A tyrosine on one of the target's helices is the landmark of this binding site, with nonpolar side chains and several acidic residues nearby. The target is an OmpR family DNA-binding response regulator from Streptosporangiales, possibly a single domain of it, and the binder is a helical miniprotein of 63 residues. Every structure and binding effect described here is computed, and none is measured.

Target sequence: MRVLIVEDEAALADIVAEGLRDEGIAADVAYDTDSGTMLATTHKYDVIVLDRDTPALGYEDTRRRLAASRARLLVVAAPGDLETSPGADAYLTKPFTYPELIERVRALGTGGGHRVGL

Starting binder: MSRKRIRREELEAYLEIIERAGPETVLLIIEHMSRRLARDRGFTPEDLEAAREAVLSEYARRQ

Co-folded model of the target and the binder:
Amino acid sequence: MRVLIVEDEAALADIVAEGLRDEGIAADVAYDTDSGTMLATTHKYDVIVLDRDTPALGYEDTRRRLAASRARLLVVAAPGDLETSPGADAYLTKPFTYPELIERVRALGTGGGHRVGL
Amino acid sequence: MSRKRIRREELEAYLEIIERAGPETVLLIIEHMSRRLARDRGFTPEDLEAAREAVLSEYARRQ
């Protein structure tokens, strides 16, 4: 299973990626939406973890571009931002722990018959 | 009772990450710190609890 993390706070992105890698999950990091959408279209990922704050006002455009890939989308957001974050395959609210993140990523990766890009 | 302690530069580095990433990330940052201190510096559970308290106390003081 291969995961892409899209998170503009670099230290946080690297920490999330390290947590996944510690569990044997291959993880790449993109520090902005342009790099994230580029990687999602040039590589194959099973799950994309998108921090809602990274696209900010550009969420719907970013979601649409990521949906062009076959990856399942996990959106990470503050509870108050969930209403403005439609269209993901799953959600994880802040604050969260590594076990919660890993469980959600594994559920999306193993349930891979649900949403594919299209 | 002499135990390992978080270094000042380590404390400052974690606080800076929390400040940049936002308060909702505190639990994740603390868990990451704990894994690193246990793995890399051999912190015991007691050492980790003290380190967590040091970070949380200083974070609260700066608010």

Each step makes its substitutions in the current lead, the best binder so far.

## Step 1: Positions 21, 28 and 36

Is changing alanine 21 to histidine, leucine 28 to glycine and arginine 36 to lysine bad news for predicted binding? Yes, very bad news, and the starting binder remains the lead.

The variant cannot be placed on the target with confidence, so only the old contacts are known. Ala21 rests on the target's Leu12, Leu28 lies against its Ile15, Phe96 and Tyr98, and Arg36 forms a salt bridge with its Glu18. Glycine removes a nonpolar side chain and tends to destabilize helices, which makes it a plausible culprit, though the substitutions are not separated.

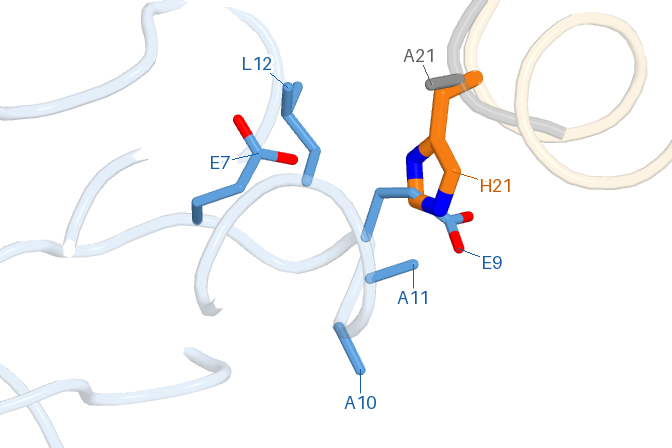
Alanine 21 to histidine, overlaid on the earlier pose near the target's Glu9, Ala11 and Leu12, with the old side chain gray, the new one orange and target residues blue. Only one of the repeated predictions is pictured each time, with dashes for its possible hydrogen bonds; a bond that most other predictions lack is treated as absent in the text.

## Step 2: Positions 21, 31 and 35

With alanine 21 to glycine, glutamate 31 to histidine and arginine 35 to phenylalanine, is the modelled binding tighter or looser? Much looser, so the lead stands.

Again no reliable pose emerges. In the lead, Glu31 and Arg35 both lean on the target's Tyr98, and Arg35 pairs with its Asp22. Phenylalanine cannot form that salt bridge, and glycine has no methyl group to offer the target's Leu12. Any of the substitutions could contribute.

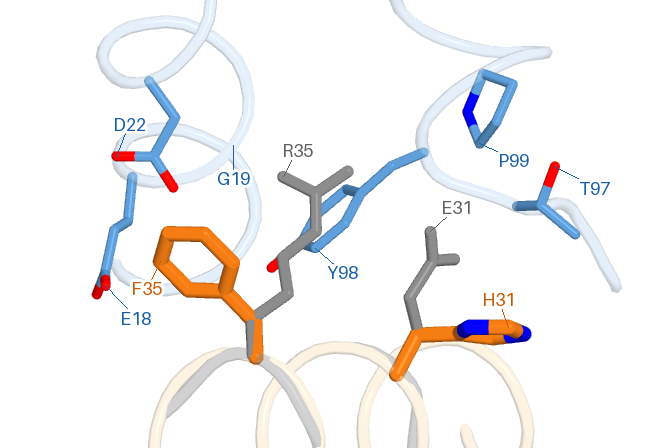
Arginine 35 to phenylalanine and glutamate 31 to histidine, overlaid on the earlier pose by the target's Asp22 and Tyr98.

## Step 3: Position 25

Is threonine 25 to tryptophan favorable or unfavorable for predicted binding? Strongly favorable, and the variant becomes the current lead.

Thr25, on the binder's second helix, reaches only the target's Leu12. Tryptophan keeps that contact and extends to Asp51, Val76, Lys94 and Phe96. Its broad indole ring probably fills space that threonine leaves open, covering nonpolar surface that includes the hydrocarbon stem of the lysine.

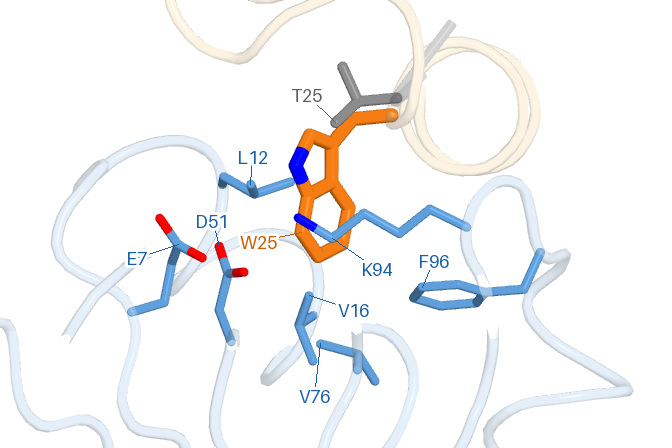
Threonine 25 to tryptophan among the target's Leu12, Asp51, Val76, Lys94 and Phe96.

## Step 4: Positions 21, 32 and 50

Do alanine 21 to leucine, histidine 32 to tyrosine and alanine 50 to arginine spell trouble for predicted binding? No, they improve it, and all three are carried forward.

On the first helix, Ala21 only grazes the target's Glu9 and Leu12, whereas leucine settles against both and against Ala11. Tyr32 retains histidine's contacts with the target's Ile15 and Glu18 but loses Tyr98. Position 50, on the third helix, has no lasting target contact in either form.

Elsewhere, the binder's Glu24 and Trp25 gain the target's Pro95, and Leu28 gains Thr97. Ile17 leaves the target's Ala11 and Ile15, and Glu24 is no longer close to the like-charged Asp53. Fuller packing by leucine is a reasonable explanation, but no substitution can be credited alone.

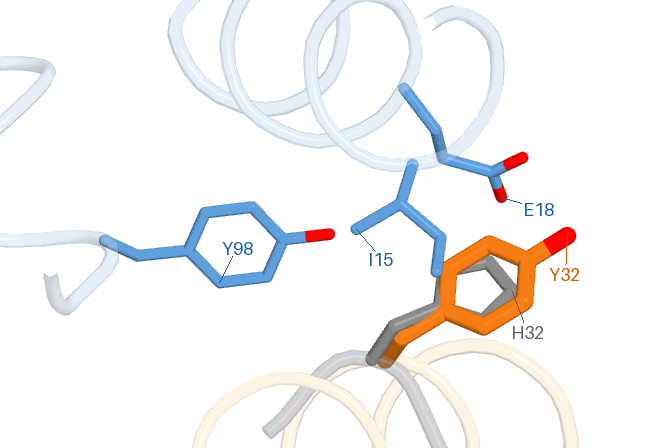
Histidine 32 to tyrosine beside the target's Ile15, Glu18 and Tyr98.

## Step 5: Positions 20, 21 and 25

Should arginine 20 to histidine, leucine 21 to phenylalanine and tryptophan 25 to tyrosine give a tighter or a looser binder? The prediction is far looser, and the lead is kept.

His20 trades a salt bridge with the target's Glu9 for a hydrogen bond and packing. Phe21 touches the same residues as leucine, and Leu28 picks up the target's Phe96. However, where Trp25 spans the target's Leu12, Lys94, Pro95 and Phe96, tyrosine keeps only Pro95. That lost coverage is the likeliest cause, although it is not tested alone.

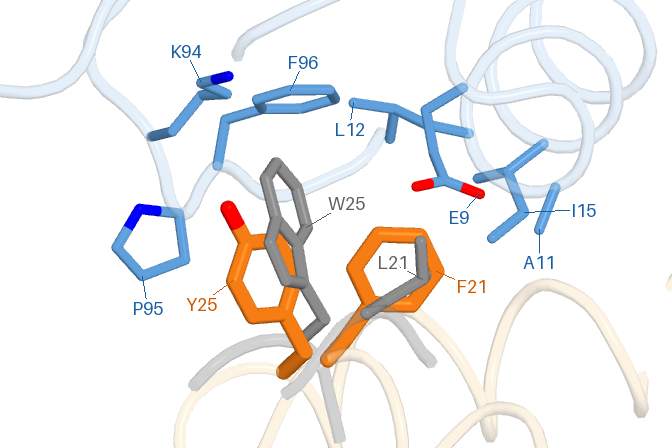
Leucine 21 to phenylalanine and tryptophan 25 to tyrosine, with the target's Glu9, Leu12, Pro95 and Phe96.

## Step 6: Positions 25, 35 and 36

Does the model favor or disfavor tryptophan 25 to methionine, arginine 35 to tyrosine and arginine 36 to lysine? It strongly disfavors them, and the lead is unchanged.

Met25 holds the target's Lys94 and Pro95 but gives up Leu12 and Phe96, though Leu28 now reaches the latter. Tyr35 loses arginine's contact with the target's Tyr98 and just brushes Asp22. Lys36, despite its charge, does not maintain the salt bridge to Glu18. The blame may be shared, but a slimmer side chain at 25 again covers less of the target.

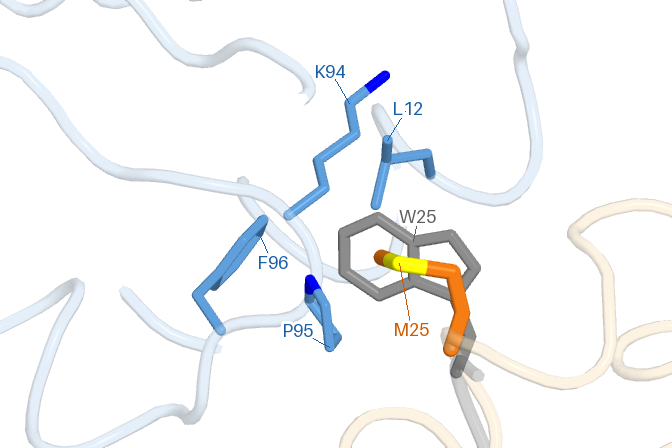
Tryptophan 25 to methionine near the target's Leu12, Lys94, Pro95 and Phe96.

## Step 7: Position 24

Is glutamate 24 to glutamine bad news for computed binding? It is neither good nor bad, and the lead keeps glutamate.

Both side chains rest on the target's Pro95. They are similar in size and shape, so this contact appears not to need a negative charge.

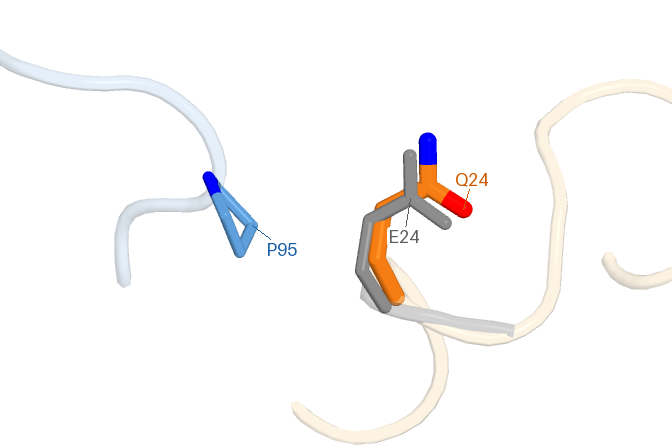
Glutamate 24 to glutamine next to the target's Pro95.

## Step 8: Positions 25, 29 and 35

Relative to the lead, is a variant with tryptophan 25 to valine, isoleucine 29 to tryptophan and arginine 35 to phenylalanine tighter or looser? It is predicted to be much looser and is set aside.

No trustworthy pose is found. Valine is probably too short to span the target from Leu12 to Phe96 as Trp25 does. Meanwhile, a bulky ring replaces Ile29, which only skims the target's Ile15, and the arginine lying on Tyr98 is gone. Their separate effects are unknown.

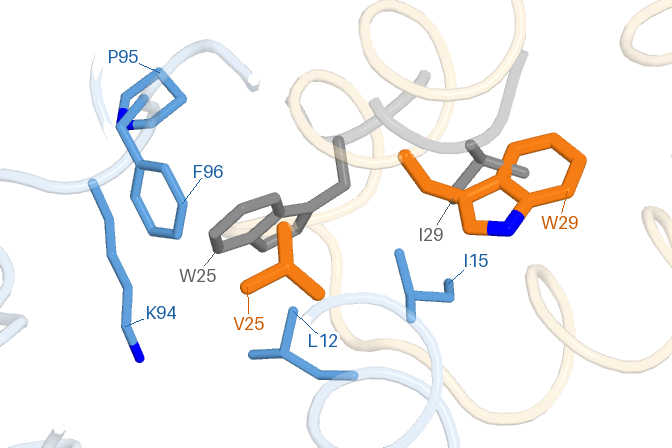
Tryptophan 25 to valine and isoleucine 29 to tryptophan, with the target's Leu12, Ile15 and Phe96.

## Step 9: Position 32

Is tyrosine 32 to valine expected to help or hinder binding? Neither: it looks neutral, and tyrosine stays.

Tyr32 lies against the target's Ile15 and Glu18, while valine touches Ile15 and Tyr98. Exchanging one neighbor for another seems to cost little, which suggests that a ring is optional here.

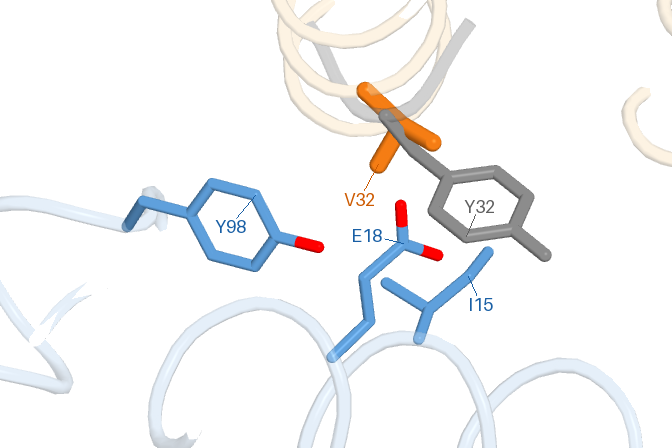
Tyrosine 32 to valine by the target's Ile15, Glu18 and Tyr98.

## Step 10: Position 28

Does leucine 28 to glutamine harm predicted binding? Yes, severely, so the lead retains leucine.

Leu28 nestles among the target's Ile15, Thr97 and Tyr98. With glutamine, the binder adopts a different pose and only the Tyr98 contact survives at this position. A polar amide is probably a poor match for this largely nonpolar patch, where it would shed water without good hydrogen bonds in return.

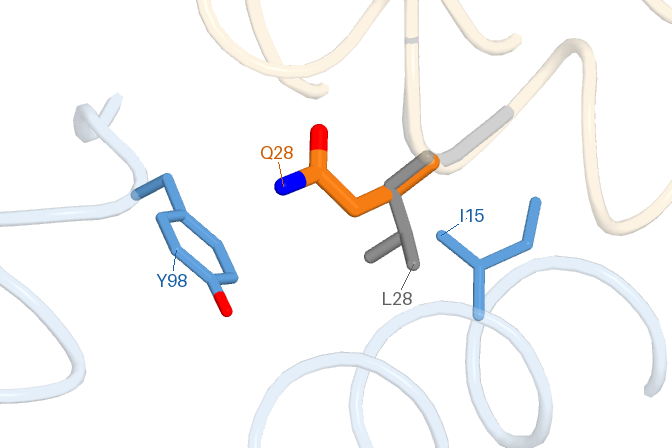
Leucine 28 to glutamine near the target's Ile15 and Tyr98, with the old binder overlaid on the new pose.

## Step 11: Position 29

Does isoleucine 29 to tyrosine tighten or loosen the modelled complex? It loosens it greatly, and isoleucine is kept.

Tyrosine turns a glancing contact with the target's Ile15 into real packing, but the binder's Arg36 loses its salt bridge to Glu18. The ring may disturb how the helix sits, although the contacts do not clearly account for so large a loss.

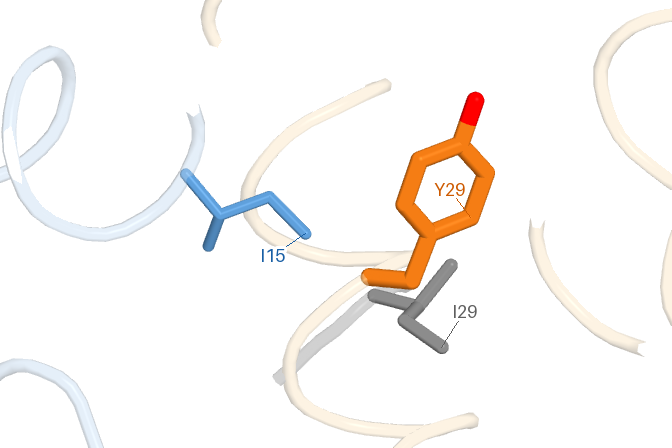
Isoleucine 29 to tyrosine beside the target's Ile15.

## Step 12: Positions 20, 32 and 39

Taken together, are arginine 20 to glutamate, tyrosine 32 to glutamine and arginine 39 to lysine favorable or unfavorable? Neither: predicted binding is about the same, and the lead stands.

Glu20 replaces a salt bridge with a like charge near the target's Glu9. Lys39 pairs with the target's Asp22 but, unlike arginine, not with Glu18. Gln32 keeps Ile15 and Glu18, adds Tyr98 and forms a hydrogen bond to Glu18. These gains may offset the losses, or the lost salt bridges may simply contribute little.

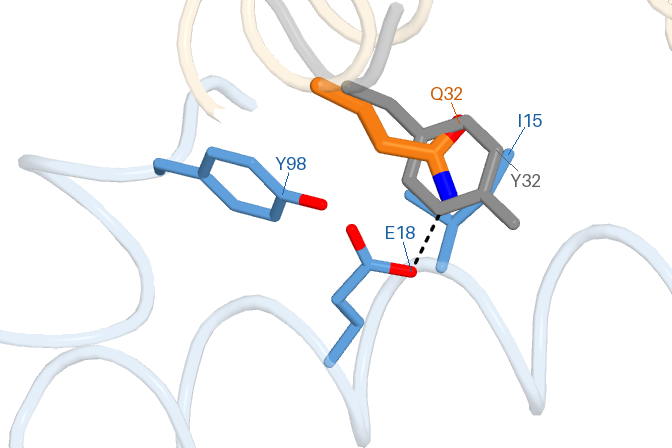
Tyrosine 32 to glutamine with the target's Ile15, Glu18 and Tyr98.

## Step 13: Position 36

Is arginine 36 to glutamine a setback for predicted binding? No, nor is it a gain, and arginine remains.

Arg36 lies against the target's Glu18 and pairs with its charge, whereas glutamine makes no persistent contact. That salt bridge appears dispensable, perhaps because the binder's Arg39 also pairs with Glu18. Its loss alone is therefore unlikely to explain step 11.

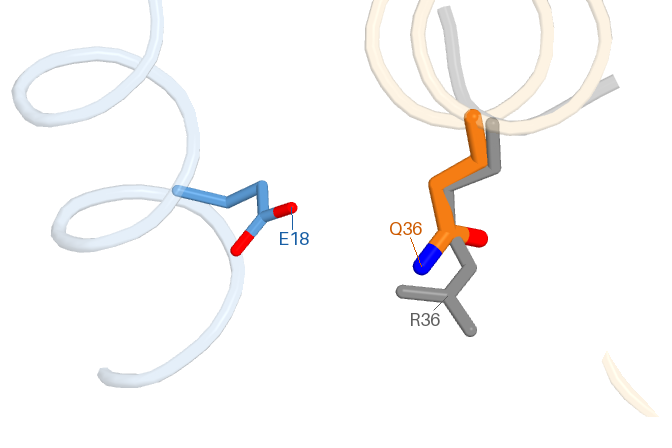
Arginine 36 to glutamine near the target's Glu18.

## Step 14: Positions 21, 24 and 39

With leucine 21 to asparagine, glutamate 24 to asparagine and arginine 39 to tyrosine, is the expected binding tighter or looser? Far looser, and none is adopted.

Asn21 keeps the target's Leu12 but loses Glu9 and Ala11, and Asn24 moves from Pro95 to Lys94. Tyr39 gives up salt bridges to Glu18 and Asp22, merely grazing the latter. The binder's Trp25 also loses Pro95, and Arg36 loses its bridge to Glu18.

New contacts from Ile17, Leu28 and Ile29 to the target's Ala11, Phe96 and Leu12, respectively, evidently do not compensate. Weaker packing and lost charge pairing may both matter.

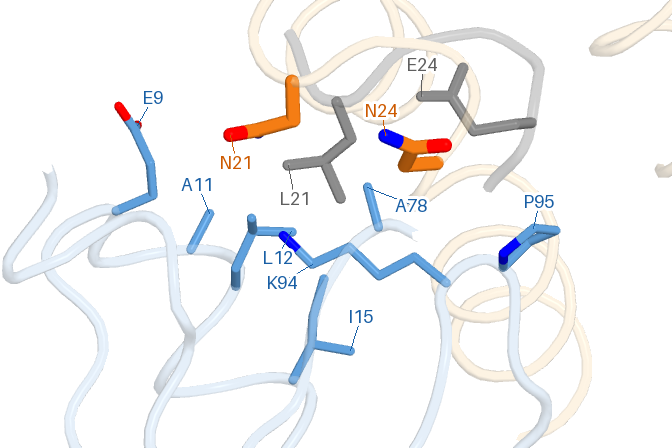
Leucine 21 to asparagine and glutamate 24 to asparagine, with the target's Glu9, Leu12, Lys94 and Pro95.

## Step 15: Position 32

Is tyrosine 32 to phenylalanine favorable or unfavorable in the model? Favorable, and this variant becomes the current lead.

Without the hydroxyl, the ring keeps the target's Ile15 and Glu18 and also reaches Tyr98. It may fit a little more comfortably, but valine reaches Tyr98 without any gain, so that contact is not a sufficient explanation.

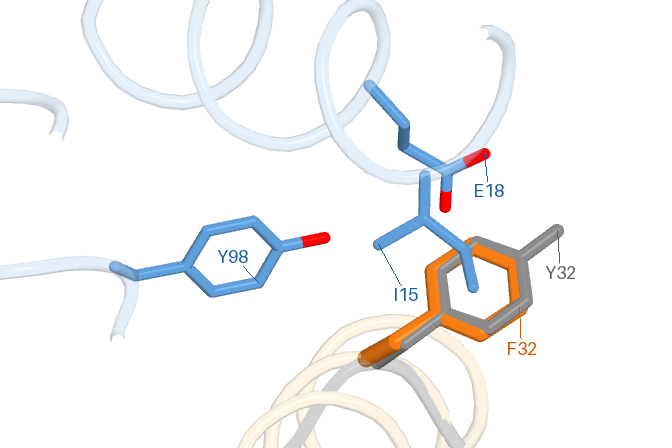
Tyrosine 32 to phenylalanine among the target's Ile15, Glu18 and Tyr98.

## Step 16: Position 32

Is phenylalanine 32 to serine bad news for predicted binding? No, the result is about even, and phenylalanine stays.

Serine touches the target's Ile15 and Tyr98 but loses Glu18, while the binder's Ile17 regains Ala11. That such a small polar residue matches phenylalanine argues against ring burial as the reason for step 15. The contacts do not explain the order of preference here.

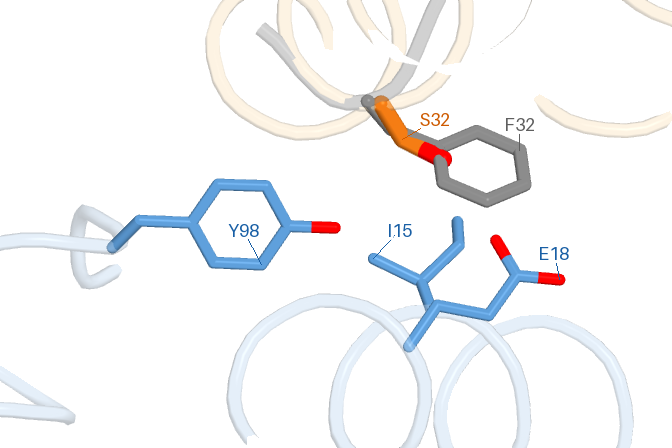
Phenylalanine 32 to serine by the target's Ile15, Glu18 and Tyr98.

## What the target wants

The best design is the lead from step 15, which differs from the start by Leu21, Trp25, Phe32 and Arg50. Its predicted binding is far better, and its interface is modelled with confidence.

Final binder: MSRKRIRREELEAYLEIIERLGPEWVLLIIEFMSRRLARDRGFTPEDLERAREAVLSEYARRQ

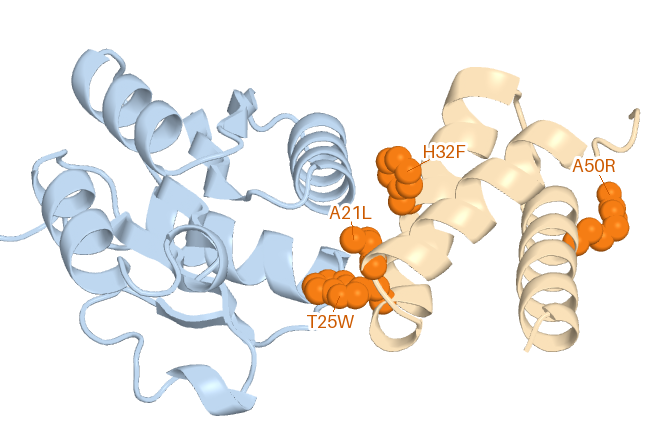
The final complex, with the target pale blue, the binder pale orange and the side chains that differ from the start as orange spheres.

The predictions favor a nonpolar center built on two binder positions. Tryptophan at 25 spans the target's Leu12, Lys94, Pro95 and Phe96, and leucine at 28 meets its Ile15, Thr97 and Tyr98. Leucine at 21 extends the packing to the target's Glu9 and Ala11, though its benefit is seen only in combination. Position 32 is tolerant: phenylalanine beats tyrosine, yet serine does about as well.

Around this center, the binder's Arg20 pairs with the target's Glu9, and Arg35, Arg36 and Arg39 face the acidic patch of Glu18, Asp22 and Glu23. Positive side chains suit that surface, but not every salt bridge is needed, and glutamine serves equally well at 36 or at 24.

The predictions argue most directly against glutamine at 28 and tyrosine at 29. They also discourage smaller residues at 25 and aromatic replacements for Arg35 or Arg39, although those are tried only alongside other substitutions.